Q: What surface of the target does this binder cover?

A: The target is an Mth938-like domain-containing protein from Alphaproteobacteria. The 66-residue minibinder lies across one of its helices, which exposes both hydrophobic and charged side chains, and reaches onto neighbouring strands. All structures and outcomes here are computed predictions, not measurements.

Q: The target sequence is: MDITPLIPSGRQIVKGYGDGGFTISGIRWEGSVLVLPDRTQSWGVTELSQVTEESLSPILNLAERPRLLLLGCGQRMALVPAALRMALRQAGITLELMDTGGACRTYNVLVSEERSVAAALIAV

The starting binder is: DEDEEDFLESDEEDFFARAIIAFFKGPSYLREFLDEKVPSEKREKIYNKVESYAKKKYPQFLNLLQ

Predicted complex (target, then binder):
Amino acid sequence: MDITPLIPSGRQIVKGYGDGGFTISGIRWEGSVLVLPDRTQSWGVTELSQVTEESLSPILNLAERPRLLLLGCGQRMALVPAALRMALRQAGITLELMDTGGACRTYNVLVSEERSVAAALIAV
Amino acid sequence: DEDEEDFLESDEEDFFARAIIAFFKGPSYLREFLDEKVPSEKREKIYNKVESYAKKKYPQFLNLLQ
């Protein structure tokens, strides 16, 4: 089996999700992921209650932060603390919550429209 | 004021683009978007037009619409 990562053009596209992971730009990822403007990385969060400003530090530490962060909450919607939403807004980031499938689909459309977007996706 | 919609700043020309995004969020999002923006007698026709165009423009993402 060839497990060598593809060298992307910089744009990440979600090709599939489910069975506890994602297929992004030809690479299978087990567990949750952060999809950044030019790379994807594993994310140690398995449910919405574990999402914190610290867990999103890879996004907050980007030299150029996305204007929009899509948070895929798993199989159903839930609420995030107002303090987290406020902290992201103070960093210039609008937070949008939806189920993981919605987040994957919305992310793909927005990145294809060349919008400033990243995704934090809880595996389902 | 629509707190969560300002990331999609648009004028009237961008209505269709926003509807397509709402379609990909999920069927309930598109219906809610149309309920807010479109007279009731036109909603089904516009929904079908948005759905048809979204499927034509982004066929590579349809496998994610389970």

Where do they meet?

A: In the binder's second helix, I21, F24 and K25 cover target M98, R105, T106, V109 and L110. Binder Y58 and F61 flank target V109, and the binder's tail runs along target K15 to Y17.

Q: The first trial changes the binder's second helix: A to D at position 17 and I to V at position 21. A17 has no steady contact, while I21 rests on target L110. Gain, loss, or wash?

A: A large predicted gain, making this the current lead. The binder shifts, with D17 lying against target L110 and forming a salt bridge with R115, and V21 meeting target E96 and T106. Binder E13 pairs with target R67, and binder F16 settles on target L110 and E113, though several backbone hydrogen bonds to target R105 disappear. The new charge pairs probably help, but neither change can be credited alone.

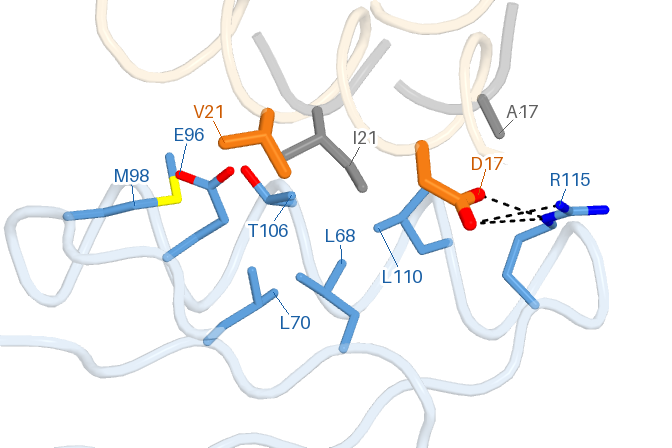
A to D at position 17 and I to V at position 21 near target E96, T106, L110 and R115, with the old binder overlaid on the new pose, old side chains gray, new ones orange and target residues blue. Each close-up shows one of several predicted models, with close polar atoms joined by dashes; some don't hold up in repeat predictions, and the text doesn't count them.

Q: In the tail, binder L64 nestles among target K15, Y17, C104 and R105, and its backbone hydrogen-bonds to that of Y17. How do you rate L to F at position 64?

A: Very harmful, by prediction. F64 touches the same residues but loses the backbone bond, as does binder Q66 with target Y17. The bulkier ring may push the tail out of alignment.

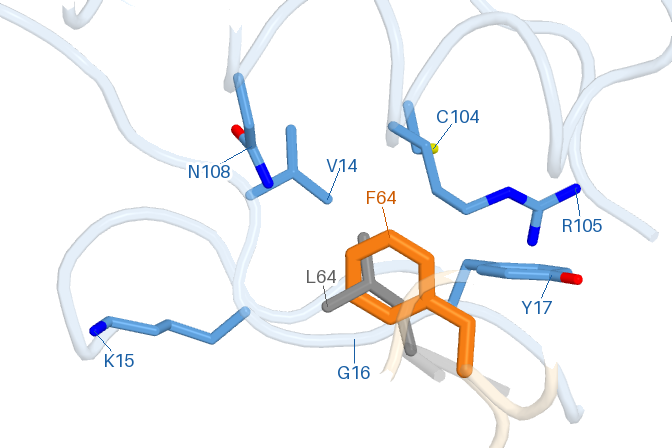
L to F at position 64, among target K15, Y17, C104 and R105.

Q: Binder K57, in the fourth helix, forms a salt bridge with target E113, and binder L65 leans on target Y17. Do K to R at position 57 and L to H at position 65 disrupt association?

A: Yes, predicted association weakens. Both new residues keep the old partners, so the contacts do not explain the loss.

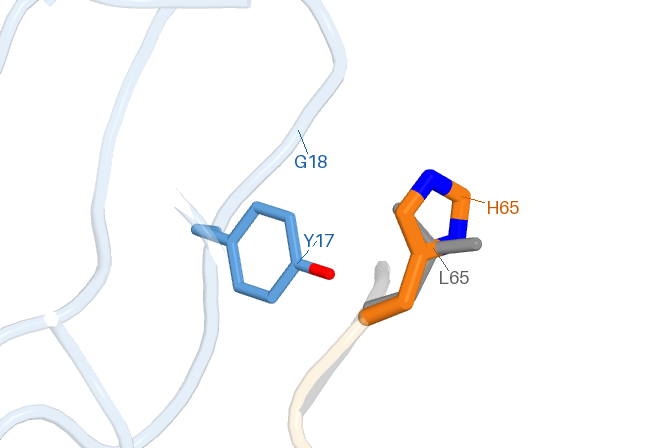
L to H at position 65, beside target Y17 and G18.

Q: Binder F24 lies on target R105, T106 and V109. Does F to W at position 24 reduce the binder's hold?

A: No, the modelled hold becomes firmer, and W24 joins the current lead. It keeps target R105 and T106 but gives up V109, while binder I20 gains contact with target T106. The larger ring may seat this helix more snugly.

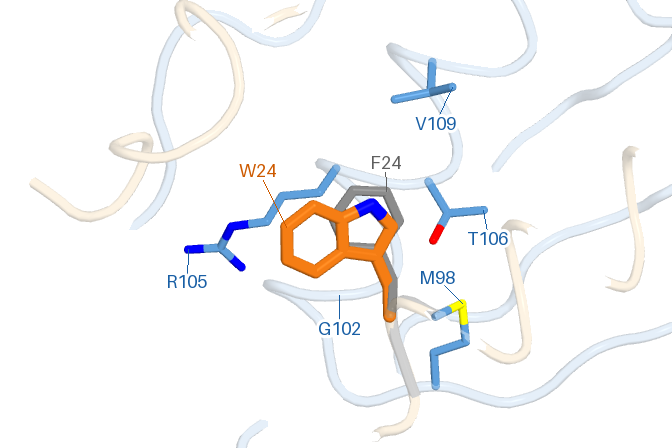
F to W at position 24, near target R105, T106 and V109.

Q: Would K to R at position 57 alone, at the salt bridge with target E113, be a step backward?

A: More like standing still, the prediction says. Arginine makes the same bridge, so either positive side chain seems to serve. The current lead keeps lysine.

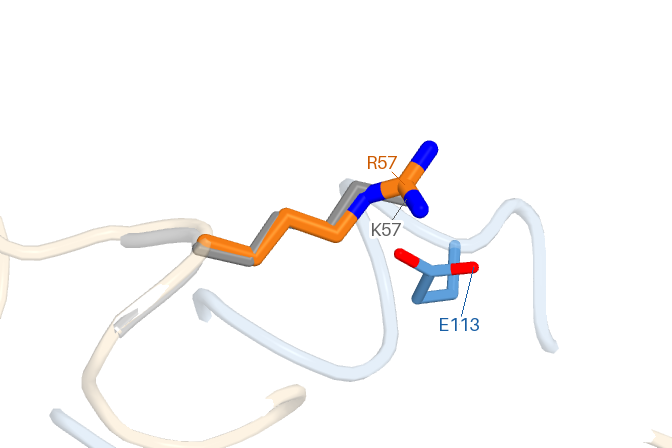
K to R at position 57, beside target E113.

Q: Binder S40, in the fourth helix, has no lasting target contact. Is S to K at position 40 a gain, loss, or wash?

A: A predicted wash, and serine stays. Lysine finds no partner on the target either, which probably explains the indifference.

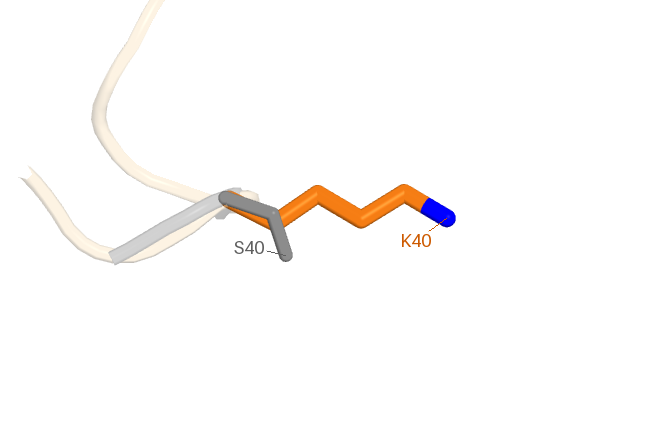
S to K at position 40, with no target residue close enough to draw.

Q: Binder S28, in the third helix, makes no steady contact, while L65 touches target Y17. Rate S to D at position 28 together with L to H at position 65.

A: Harmful, according to the prediction. D28 finds no partner and H65 still meets target Y17. Binder W24 gains target G102, but binder E13 loses target R67, and binder F16 leaves target L110 and R115. Histidine is a suspect, having appeared in an earlier losing pair, but this trial cannot separate the changes.

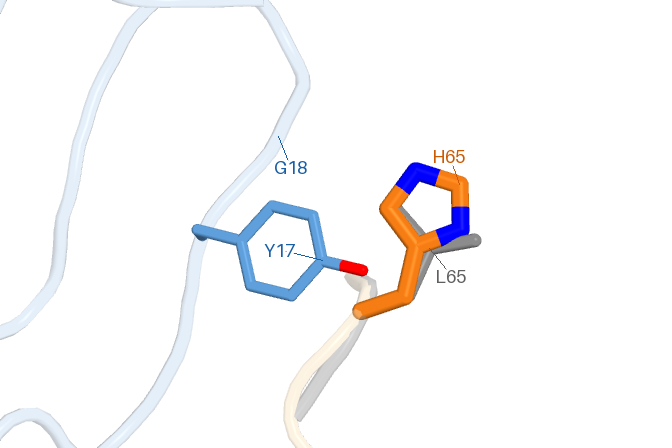
L to H at position 65, near target Y17 and G18.

Q: Binder D14, in the loop before the second helix, forms a salt bridge with target R67. Does D to E at position 14 disrupt association?

A: Yes, computed association suffers badly. E14 has no steady contact, binder E13 also loses target R67, and binder F16 slips off target L110 and R115. The charge is unchanged, so aspartate's shorter reach probably matters to how this loop sits.

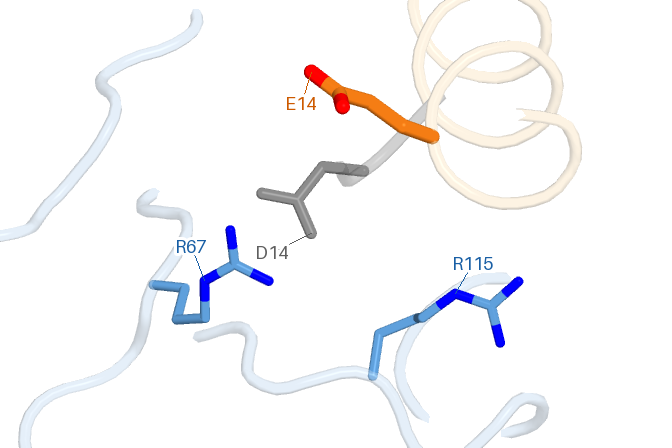
D to E at position 14, near target R67 and R115.

Q: Binder Y29, in the third helix, only grazes target M77. Does Y to F at position 29 loosen the hold?

A: No, the predicted hold is about the same, and tyrosine stays. F29 has no steady contact, and binder Q66 stops resting against target Y17. The hydroxyl appears to contribute little.

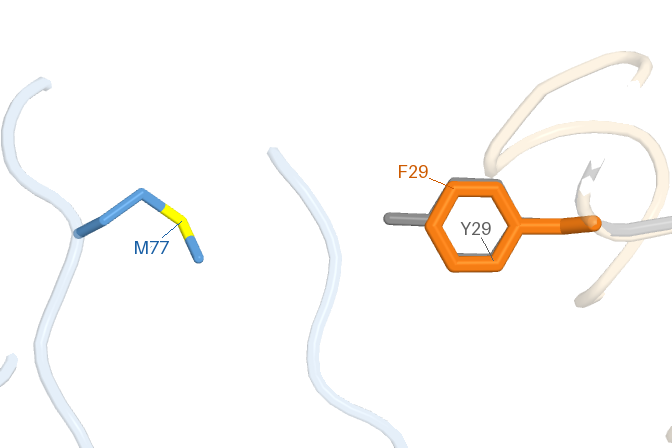
Y to F at position 29, near target M77.

Q: Binder D14 pairs with target R67, and W24 covers target R105 and T106. Would D to E at position 14 with W to F at position 24 be a step backward?

A: Yes, predicted binding worsens greatly. F24 regains target V109, but E14 is unpaired, and binder E13 and F16 lose the same contacts as with E14 alone. Separate trials disfavor each of these residues, so both may contribute.

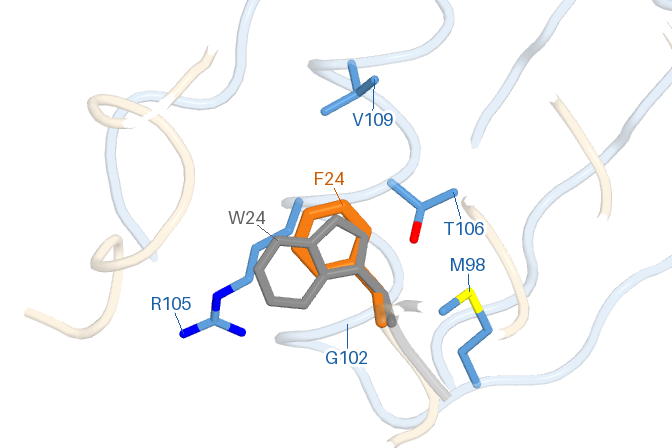
W to F at position 24, near target R105, T106 and V109.

Q: Binder K25 lies along target M77 and M98 and forms a salt bridge with E96. Quick check on K to Y at position 25: gain, loss, or wash?

A: A large predicted loss. The pose shifts, with Y25 touching target M98 and T106 and making a backbone hydrogen bond to R105. The bridge to target E96 goes, as does binder E13's to target R67. Lysine probably suits this spot because its hydrocarbon stem fits the methionines while its charged tip reaches the glutamate.

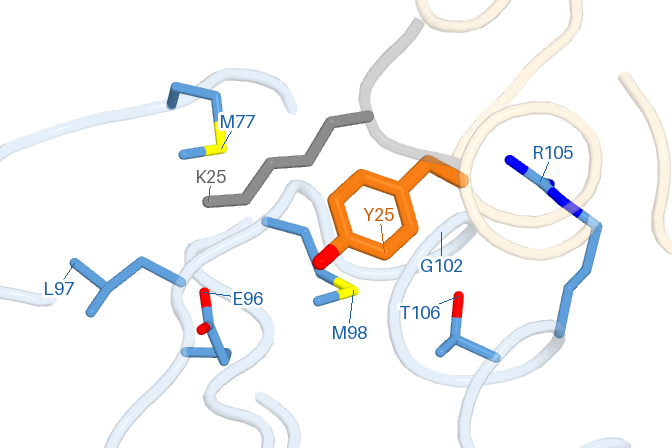
K to Y at position 25, near target M77, E96, M98, R105 and T106.

Q: How do you rate L to I at position 65, where the binder rests on target Y17?

A: Neutral, by prediction, so leucine stays. Isoleucine keeps that contact, suggesting that either aliphatic shape suits the aromatic ring.

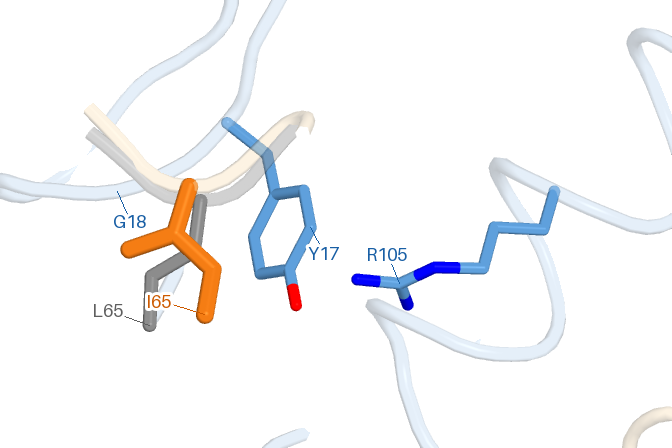
L to I at position 65, near target Y17, G18 and R105.

Q: Binder K57 and L65 still meet target E113 and Y17, respectively. With W24 now present, do K to R at position 57 and L to H at position 65 disrupt association?

A: Yes, modelled association weakens again. Both local contacts survive, but binder E13 loses target R67. Since arginine alone is neutral, histidine is the likelier cause, perhaps because it is more polar than leucine or isoleucine.

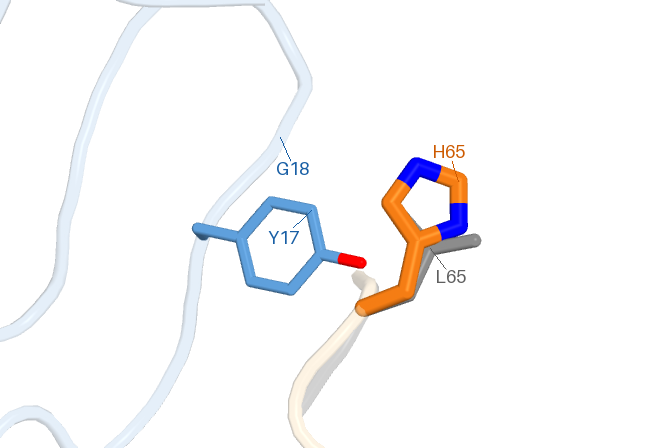
L to H at position 65, alongside target Y17 and G18.

Q: Binder K25 contacts target M77, E96 and M98, and binder L64 sits among target K15, Y17, C104 and R105. Do K to Y at position 25 and L to Q at position 64 reduce the hold?

A: Yes, the expected hold is greatly reduced. The binder cannot be placed reliably, so its new contacts are unknown. Tyrosine is already costly alone, and a polar glutamine in leucine's niche may add to that.

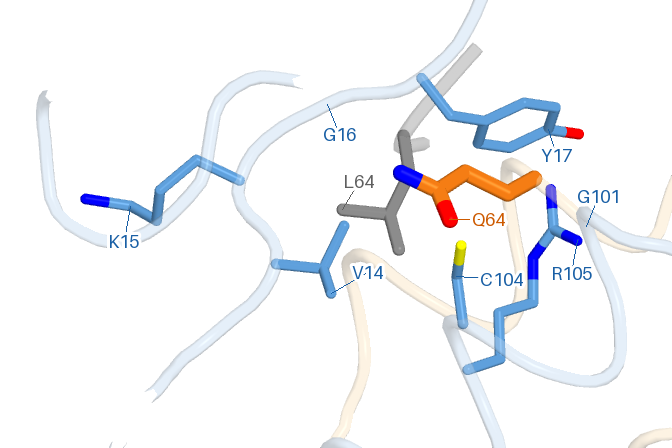
L to Q at position 64, with the variant overlaid on the earlier pose near target K15, Y17, C104 and R105.

Q: Binder R31, in the third helix, has no stable target contact. Would R to L at position 31 be a step backward?

A: Yes, a long one in predicted binding. L31 makes no steady contact either. Binder R18 gains a bridge to target E96, among other new contacts, while binder E13 loses target R67 and binder F16 leaves target L110 and R115. Direct contacts do not explain this, though arginine may support the binder's own fold.

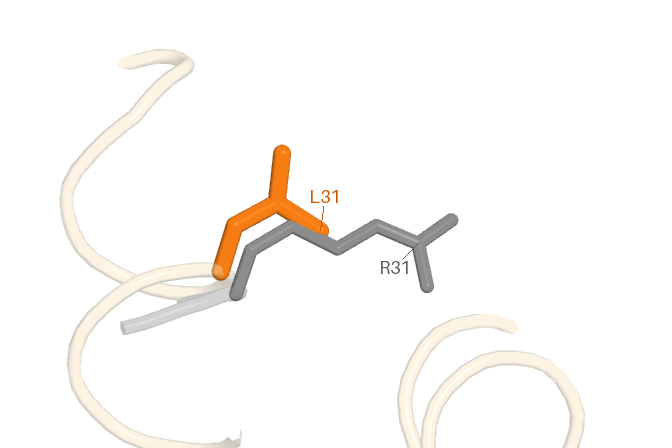
R to L at position 31, with no target residue near enough to draw.

Q: Binder D17 touches target L110 and pairs with R115. Is D to R at position 17 a gain, loss, or wash?

A: A predicted loss. R17 puts a positive charge beside target R115, and the pose shifts. Binder W24 and K25 gain backbone hydrogen bonds to target R105, but binder E13 and F16 lose contacts. Repulsion replacing a salt bridge is the likely reason.

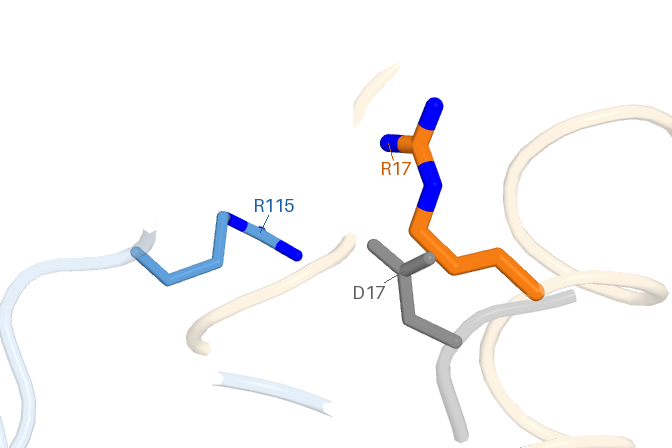
D to R at position 17 beside target R115, with the old binder overlaid on the new pose.

Q: Binder D14 bridges to target R67, and L65 lies on target Y17. Rate D to E at position 14 with L to H at position 65.

A: Harmful, the prediction says. H65 keeps target Y17, but binder E13 and E14 both lack the bridge to target R67, which probably drives the loss. Binder Y53 gains contacts with target V109 and E113. The drop is smaller than with E14 alone, so the effects do not seem simply to add.

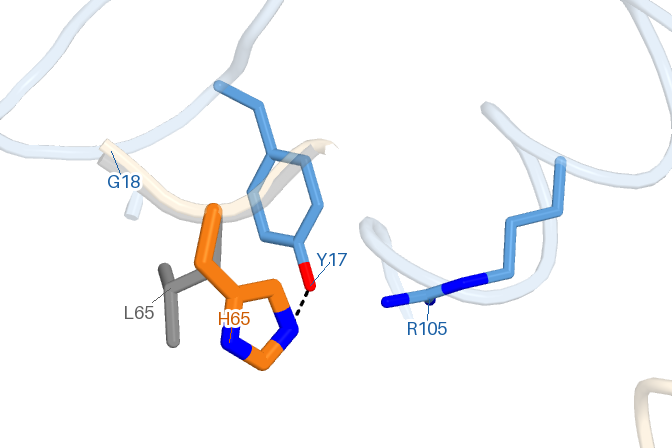
L to H at position 65, near target Y17, G18 and R105.

Q: Which design is best overall?

A: The one carrying A to D at position 17, I to V at position 21 and F to W at position 24. Its predicted binding is far better than the starting binder's, and its interface is modelled with confidence.

Its sequence is: DEDEEDFLESDEEDFFDRAIVAFWKGPSYLREFLDEKVPSEKREKIYNKVESYAKKKYPQFLNLLQ

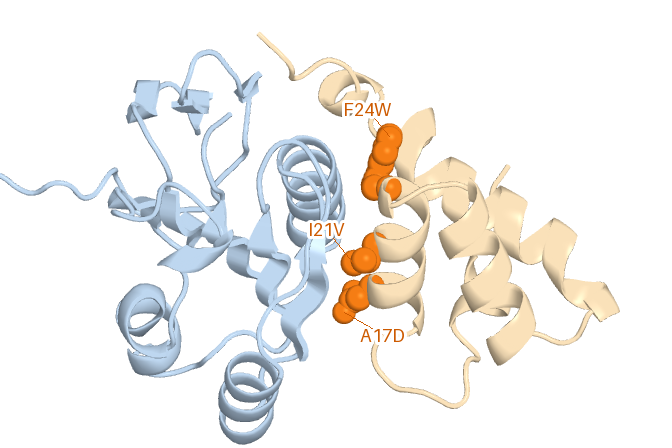
The whole final complex, with the target pale blue, the binder pale orange and side chains that differ from the start as orange spheres.

Q: What does this target want from a binder?

A: The predictions favor matched charges around a hydrophobic centre. Binder E13 and the short D14 face target R67, binder D17 faces target R115, binder K25 faces target E96, and lysine or arginine at position 57 faces target E113. Between them, binder F16, I20, V21, W24, Y58 and F61 cover the target helix, with tryptophan preferred to phenylalanine at position 24. In the tail, they favor leucine at position 64, its backbone bonded to target Y17, and leucine or isoleucine at position 65.

They disfavor a longer acid at binder position 14, a positive charge at 17, tyrosine at 25, phenylalanine at 64 and probably histidine at 65. Positions 29 and 40 tolerate the changes tried, but R31 is best kept, even though it has no steady contact with the target.